The starting design was a helical minibinder of 68 residues that lay with its third helix across the strands and adjoining loops of its target, a VOC family protein from Actinomycetota. The structures described here were modeled, so every effect on binding should be read as a prediction rather than a measurement.

Target sequence: MTQTATPNPVTWFEIHSADPDRTKAFYGSVFGWTFDDSMPGYSMIDLGDGAPIGGGIAHNDNQYPNDAVFLVQVPDVAAALAAVTEHGGSVVAEQQQTPIGLTFGYAANPDGSVFGVWCPPAE

Starting binder sequence: MTIDEMREALKESLEGFSEKEQKEWLEYFERMREEYKDDEKELEDLMSGPIYMLYMRRTLKQAYKEKQ

The predicted pose of the binder on its target:
């Protein structure tokens, strides 16, 4: 984690979809995206080696909205979510601790637009 | 993480998913164990993305259920 004045970067994006096959066909046709489906139930998007960020398509299980969200990399997810609330946003999903040390959460800005925050494992 | 810890993390991540999907993920893990010859470090690196992805999907399902 950096302690400089550098803004926290957007480092990932996710497309949440009830119909991932149709979603892949659409983005493949319109923008030439290709996809890595080696993992069950998820598609990594191949945007080329020079792409500034990566992303994925995940099935939303028909239980949360179809959307496209960016994820901001932060040094402390709980602190970021608290700052979101302090500045007029809201928490959509509070910090989750994965067994691999990665943490994440989801929030909405004051207009209701959903985005994520995440932190890679320590060390 | 030990192999057993990774398997349990995967099983916990899969709660609420279909039986078909749970089976596919667990079979994938067992194939990777064989391919990587139970190398815990390599398997942990391999499984970090999958475990995050399943936790994310589970988390959002829970969050939207509670909102509505």
């Amino acid at each position: 984690m950096t302690q400089t004045a550098t803004p926290n970067p957007v480092t990932w994006f996710e497309i949440h979809s009830a119909d991932p096959d149709r979603t892949k066909a659409f983005y493949g046709s319109v923008f030439g995206w290709t996809f890595d489906d080696s993992m069950p139930g998820y598609s990594m998007i191949d945007l080329g080696d020079g792409a500034p960020i990566g992303g994925g398509i995940a099935h939303n299980d028909n239980q949360y909205p179809n959307d496209a969200v960016f994820l901001v990399q932060v040094p402390d997810v709980a602190a970021a979510l608290a700052a979101v609330t302090e500045h007029g946003g809201s928490v959509v999903a509070e910090q989750q601790q994965t067994p691999i040390g990665l943490t994440f959460g989801y929030a909405a800005n004051p207009d209701g637009s959903v985005f994520g925050v995440w932190c890679p494992p320590a060390e | 993480m030990t192999i057993d810890e990774m398997r349990e993390a995967l099983k916990e991540s899969l709660e609420g998913f279909s039986e078909k999907e749970q089976k596919e993920w667990l079979e994938y893990f067992e194939r990777m164990r064989e391919e990587y010859k139970d190398d815990e470090k390599e398997l942990e690196d391999l499984m970090s993305g999958p475990i995050y992805m399943l936790y994310m999907r589970r988390t959002l399902k829970q969050a939207y259920k509670e909102k509505q």

Along helix 3, binder Tyr52, Tyr55, Met56 and Thr59 gathered around target Phe104, while binder Leu60 rested against target Tyr64 and Tyr106. Binder Arg57 and Lys61 faced the polar loop containing target Asp61, and the end of the helix reached target Val92 and Ala93. From helix 2, binder Trp25 and Tyr28 covered the loop around target Pro40. Each mutant was built on and compared with the baseline, the best design up to that point. All mutations were in the binder.

## Mutant 1: positions 55 and 67

Tyr55→His + Lys67→Arg, both in helix 3, was expected to bind about as well as the starting design. Histidine kept the tyrosine's contacts with target Thr98, Pro99 and Phe104, suggesting that a smaller flat ring could serve there. Arginine settled more closely against target Val92, but neither mutation was kept.

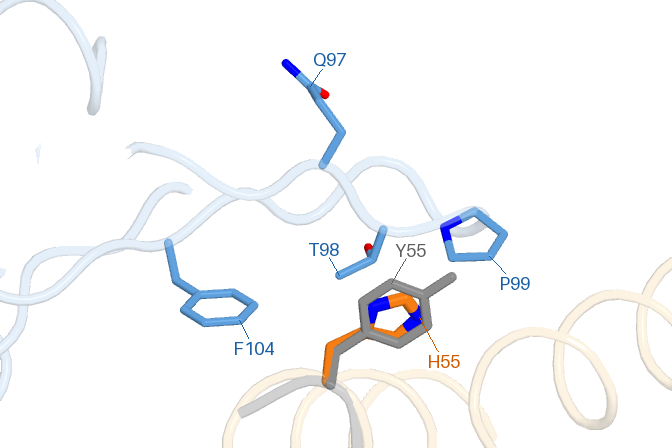
Tyr55→His beside target Thr98, Pro99 and Phe104, with the old side chain in gray, the new one in orange and target residues in blue. Here and below, any dashes link polar atoms that lie close in one sampled model; the description keeps to bonds found in a majority of the models.

## Mutant 2: positions 9 and 21

With Ala9→Tyr + Glu21→Lys, the design was expected to be a weaker binder. Ala9 in helix 1 had touched target Pro99, and Glu21 in helix 2 had sat near the similarly charged target Asp61. The mutant could not be placed reliably on the target, so no new contacts could explain the loss.

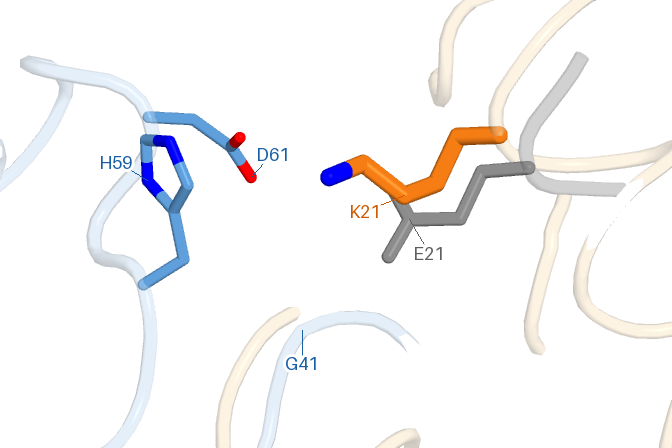
Glu21→Lys with target Gly41, His59 and Asp61.

## Mutant 3: positions 61 and 67

Lys61→Glu + Lys67→His left predicted binding essentially unchanged, and the baseline stood. Glu61 lost contact with target Asp61 but still lay against target Gln63 and Tyr64, while His67 only grazed target Val92. A positive charge at binder position 61 therefore appeared dispensable.

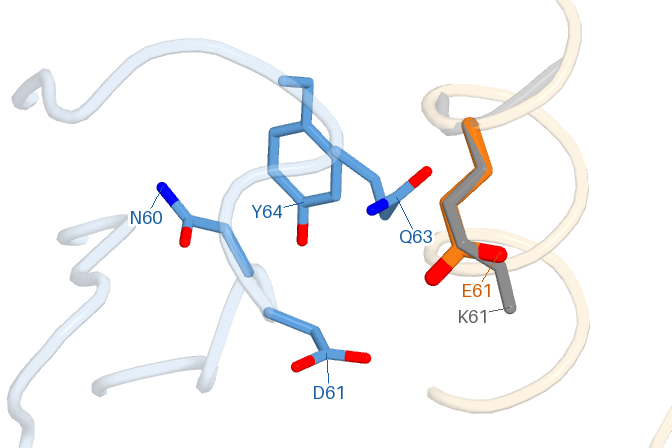
Lys61→Glu near target Asp61, Gln63 and Tyr64.

## Mutant 4: positions 24 and 60

Glu24→Ala + Leu60→Glu was expected to be a much weaker binder, and its placement on the target was uncertain. Glu24 in helix 2 had merely brushed target Pro40, whereas Leu60 had nestled against target Tyr64 and Tyr106. Burying a charge beside those rings was the likelier cause, although the mutations were not separated.

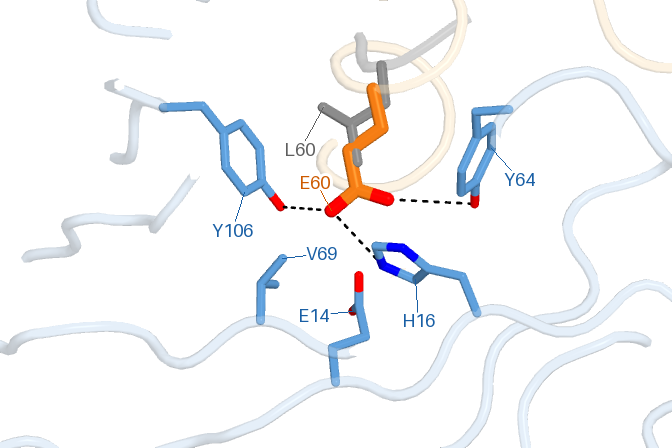
Leu60→Glu among target Glu14, His16, Tyr64 and Tyr106.

## Mutant 5: position 52

The single mutation Tyr52→Glu was expected to give a much stronger binder, and it entered the baseline. Early in helix 3, the tyrosine had hydrogen-bonded to target Glu14 and leaned on target Leu102 and Phe104. Glutamate instead lay against target Thr98, Ile100 and Leu102. Binder Ile51 also reached target Ile100, and binder Lys61 gained a hydrogen bond to target Gln63, although binder Arg57 lost its salt bridge to target Asp61. The slimmer, more flexible side chain may have let the helix sit better against the loop carrying target Ile100.

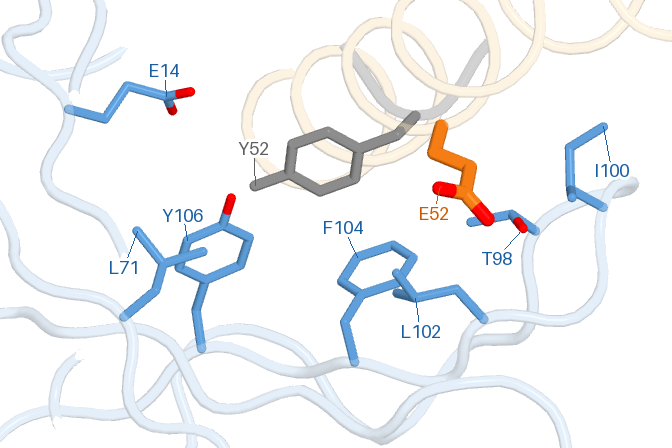
Tyr52→Glu with target Glu14, Thr98, Ile100, Leu102 and Phe104.

## Mutant 6: positions 60 and 61

Leu60→Glu + Lys61→Arg was expected to be a weaker binder than the new baseline. Glu60 hydrogen-bonded to target His16, but left target Tyr64 and approached the negative charge of target Glu14. Arg61 exchanged the lysine's polar links to target Asp61 and Gln63 for a hydrogen bond to the backbone of target His59. Repulsion and lost packing plausibly outweighed the new bonds.

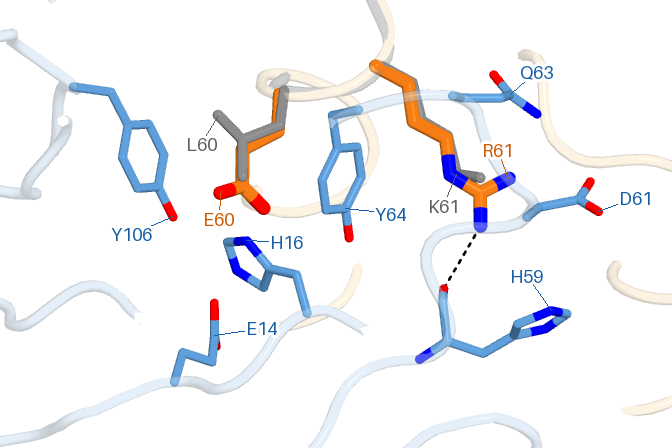
Leu60→Glu + Lys61→Arg near target Glu14, His16, His59 and Tyr64.

## Mutant 7: position 53

Met53→Ile, in helix 3, lowered the expected binding strength. Isoleucine kept the contact with target Tyr42 and added one with target Met39, so the contacts did not explain the decline. Its branched side chain may have fitted the helix or the site less comfortably than flexible methionine.

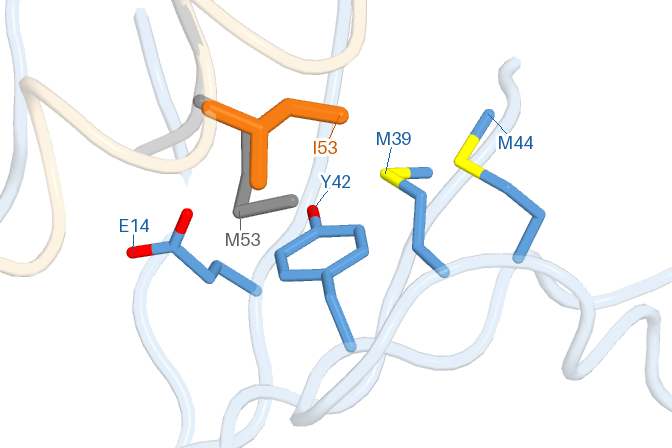
Met53→Ile beside target Met39, Tyr42 and Met44.

## Mutant 8: positions 57 and 61

Combining Arg57→Tyr + Lys61→Ala was expected to produce a far weaker binder. Tyr57 touched target His16 and Ala58 but lacked the arginine's hydrogen bond to the backbone of target His59. Ala61 kept only target Tyr64, giving up the salt bridge to target Asp61 and the hydrogen bond to target Gln63. The end of the helix also lost packing against target Val92 and Ala93, suggesting that the disturbance spread beyond the polar loop.

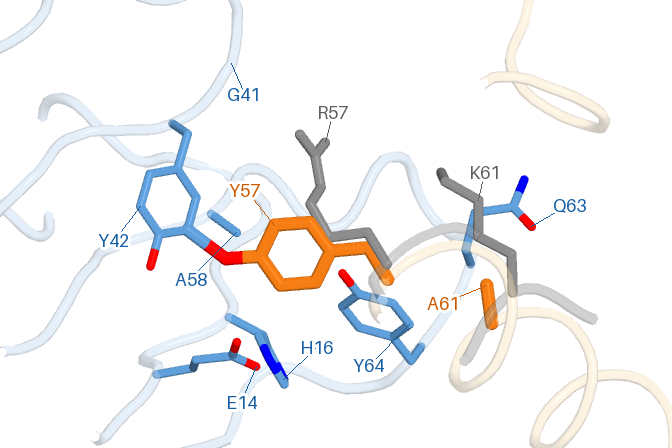
Arg57→Tyr + Lys61→Ala with target His16, Ala58, Gln63 and Tyr64.

## Mutant 9: position 61

On its own, Lys61→Val was expected to make a weaker binder. Valine still touched target Gln63 and Tyr64 but could form neither the lysine's salt bridge nor its hydrogen bond. Because glutamate had been tolerated here, the short, branched, nonpolar side chain seemed a better explanation than the missing positive charge.

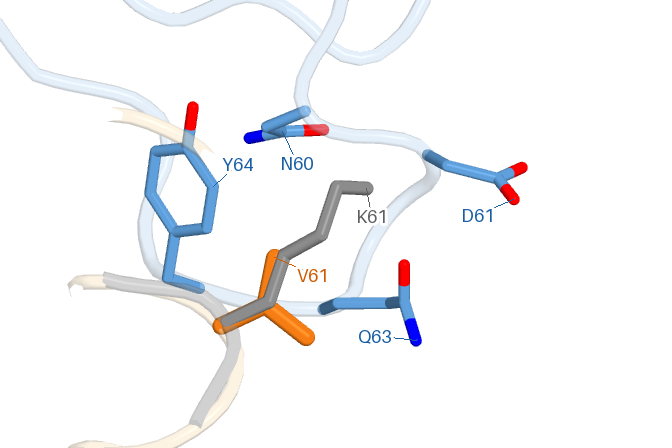
Lys61→Val facing target Asp61, Gln63 and Tyr64.

## Mutant 10: position 25

Trp25→Phe, in helix 2, yielded what was expected to be a weaker binder. Phenylalanine still covered target Met39 and Pro40, but the hydrogen bond to the backbone of target Pro40 disappeared. Tryptophan has a ring NH that phenylalanine lacks, and this donor probably helped fasten helix 2 to the loop.

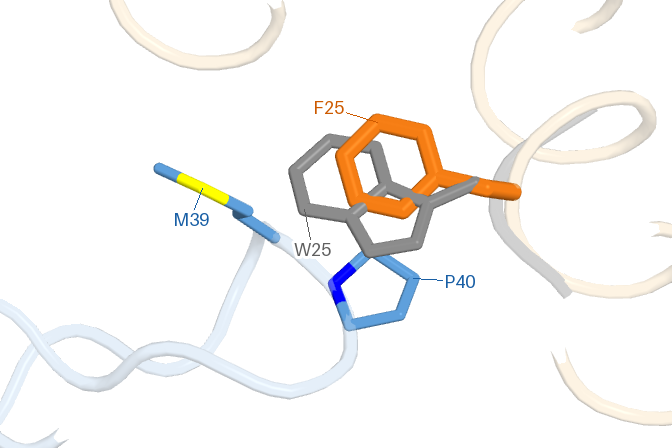
Trp25→Phe against target Met39 and Pro40.

## Mutant 11: positions 48 and 61

Ser48→Leu + Lys61→Tyr was expected to be a comparable binder and was not adopted. Leu48, in helix 3, made fuller contact with target Ile100. Tyr61 lost the lysine's polar links but lay against target Asn60 and Tyr64 and hydrogen-bonded to the backbone of target His59. These gains may have been offset by reduced packing at target Val92 and Ala93.

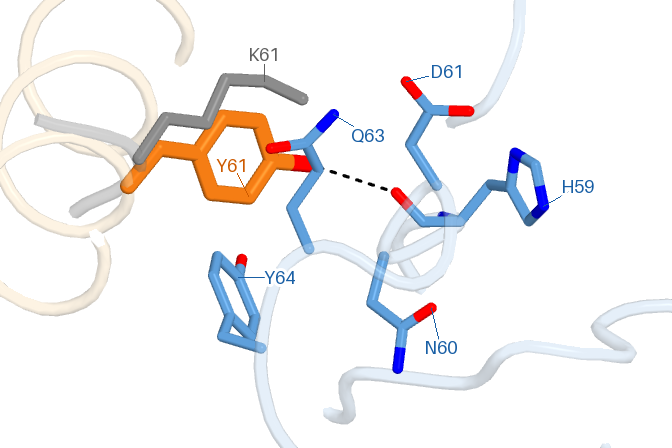
Lys61→Tyr near target His59, Asn60 and Tyr64.

## Mutant 12: positions 52 and 60

For Glu52→Trp + Leu60→Phe, the expectation was a weaker binder. Trp52 left target Thr98 and Ile100 for target Phe104 and Trp118, while Phe60 added target His16 and Val114 to the leucine's partners. Meanwhile, residues later in the helix lost contacts with target Tyr64, Val92 and Ala93. The larger rings may have gained local packing at the expense of the helix's overall fit.

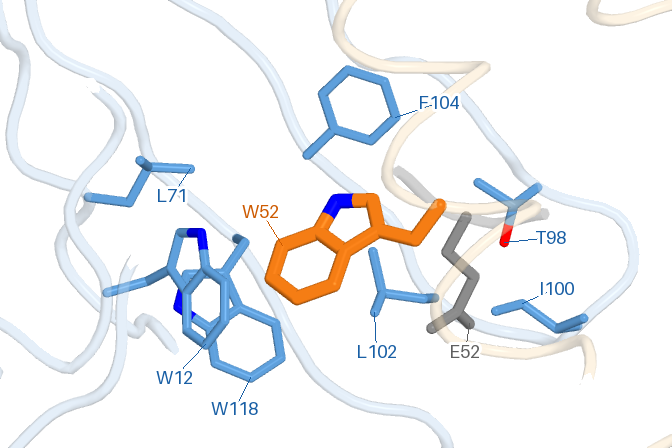
Glu52→Trp among target Thr98, Ile100, Leu102, Phe104 and Trp118.

## Mutant 13: positions 44 and 57

Glu44→Arg + Arg57→Gly, both in helix 3, was expected to be a stronger binder and became the baseline. Position 44 had no consistent contact with the target before or after. Gly57 gave up the arginine's hold on target Ala58 and His59, and binder Lys61 lost its polar links. Elsewhere, binder Glu21 gained a hydrogen bond to target His59, and binder Met53 reached target Trp12. This mixed exchange did not clearly explain the gain, and neither mutation could be credited alone.

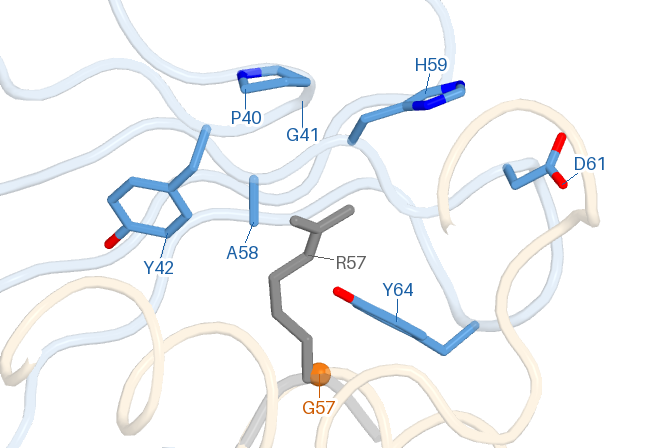
Arg57→Gly with target Ala58, His59, Asp61 and Tyr64.

## Mutant 14: positions 57 and 63

With Gly57→Arg + Ala63→Val, the design was expected to be a stronger binder, and both mutations were carried forward alongside Arg44 and Glu52. The restored arginine recovered its contact with target Ala58 and its backbone hydrogen bond to target His59, while binder Glu21 lost its own bond to that histidine. Near the end of helix 3, Val63 spanned target Val92 and Ala93, where alanine had reached only the latter. Fuller coverage of this nonpolar patch plausibly helped, though its effect was not isolated.

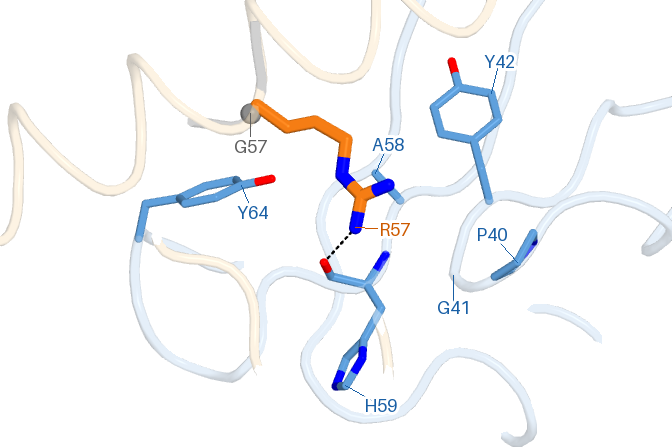
Gly57→Arg beside target Ala58, His59 and Tyr64.

## Mutant 15: positions 21 and 55

Glu21→Ile + Tyr55→Gln was expected to give a much weaker binder. Position 21 stayed at the fringe of the interface with either side chain. Gln55 kept target Thr98 and Phe104 but lost target Pro99, which both tyrosine and histidine had contacted. Aromatic rings stack well against proline, so losing the ring was the more probable cause.

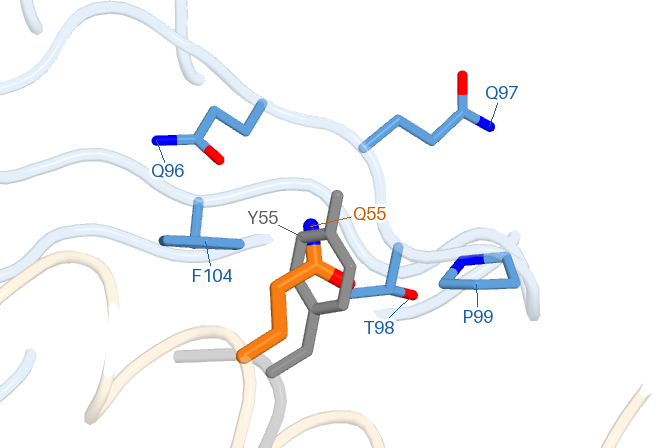
Tyr55→Gln near target Thr98, Pro99 and Phe104.

## Mutant 16: positions 28 and 52

From Tyr28→Trp + Glu52→Lys, a far weaker binder was expected. Trp28 preserved the packing along target Ser38, Met39 and Pro40 and added a hydrogen bond to the serine's backbone. In this baseline, Glu52 hydrogen-bonded to target Thr98 and the backbone of target Leu102; lysine lost those bonds while still touching target Ile100 and Leu102. Its side chain cannot accept hydrogen bonds, which likely contributed, although a cost from Trp28 could not be excluded.

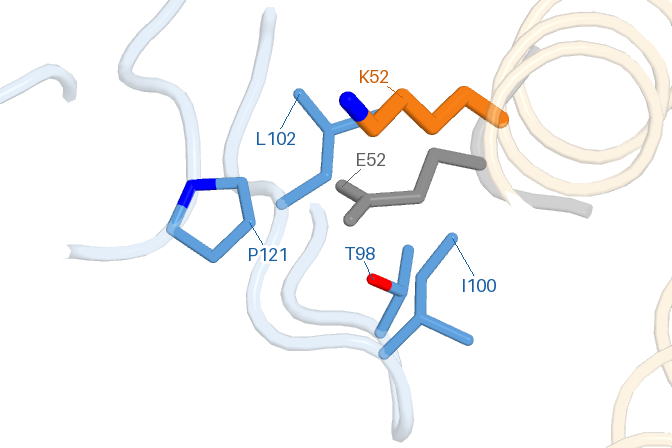
Glu52→Lys with target Thr98, Ile100, Leu102 and Pro121.

## Mutant 17: positions 60 and 63

Leu60→Arg + Val63→Ala was expected to be a weaker binder and was set aside. Arg60 stayed against target Tyr64 and Tyr106, adding a hydrogen bond to target His16 and a salt bridge to target Asp67. Ala63 no longer reached target Ala93. The new polar bonds may not have repaid the cost of partly burying a charge and thinning the nonpolar packing.

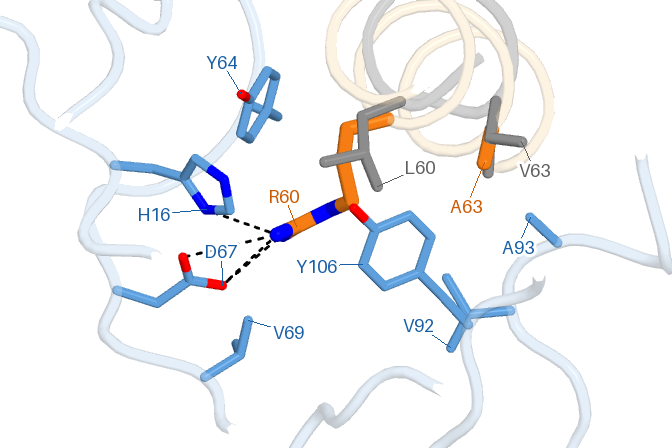
Leu60→Arg + Val63→Ala among target His16, Tyr64, Asp67, Val92, Ala93 and Tyr106.

## The resulting design and the target's preferences

The best design overall was mutant 14, which differed from the start by Glu44→Arg + Tyr52→Glu + Ala63→Val. It was expected to be a much stronger binder than the starting design, and its interface was modeled with confidence.

Final binder sequence: MTIDEMREALKESLEGFSEKEQKEWLEYFERMREEYKDDEKELRDLMSGPIEMLYMRRTLKQVYKEKQ

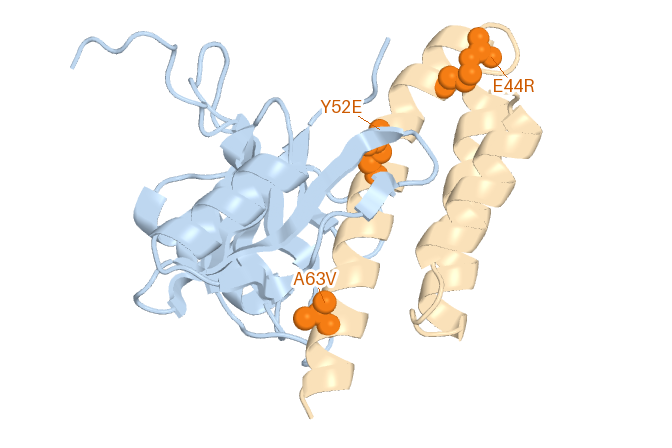
The whole final complex, with the target in pale blue, the binder in pale orange and the side chains that differ from the start as orange spheres.

The predictions favored an interface carried by helix 3 and braced by helix 2. The clearest preference was for glutamate at binder position 52, where it could accept hydrogen bonds from target Thr98 and the backbone of target Leu102. Single mutations also favored tryptophan over phenylalanine at binder position 25, methionine over isoleucine at 53 and lysine over valine at 61, where other long side chains with polar ends seemed acceptable. Paired mutations pointed, less certainly, to an aromatic ring at 55 against target Pro99, leucine at 60 against target Tyr64 and Tyr106, and valine at 63 over target Val92 and Ala93. Both arginine and glycine at 57 appeared in improved designs, and the role of binder Arg44 remained unresolved.

The predictions disfavored designs with a large aromatic residue or lysine at binder position 52, a charge at 60, glutamine at 55 or a short nonpolar side chain at 61. Extra contacts from bulkier residues were no guarantee of stronger predicted binding, particularly when the end of helix 3 lost packing in return.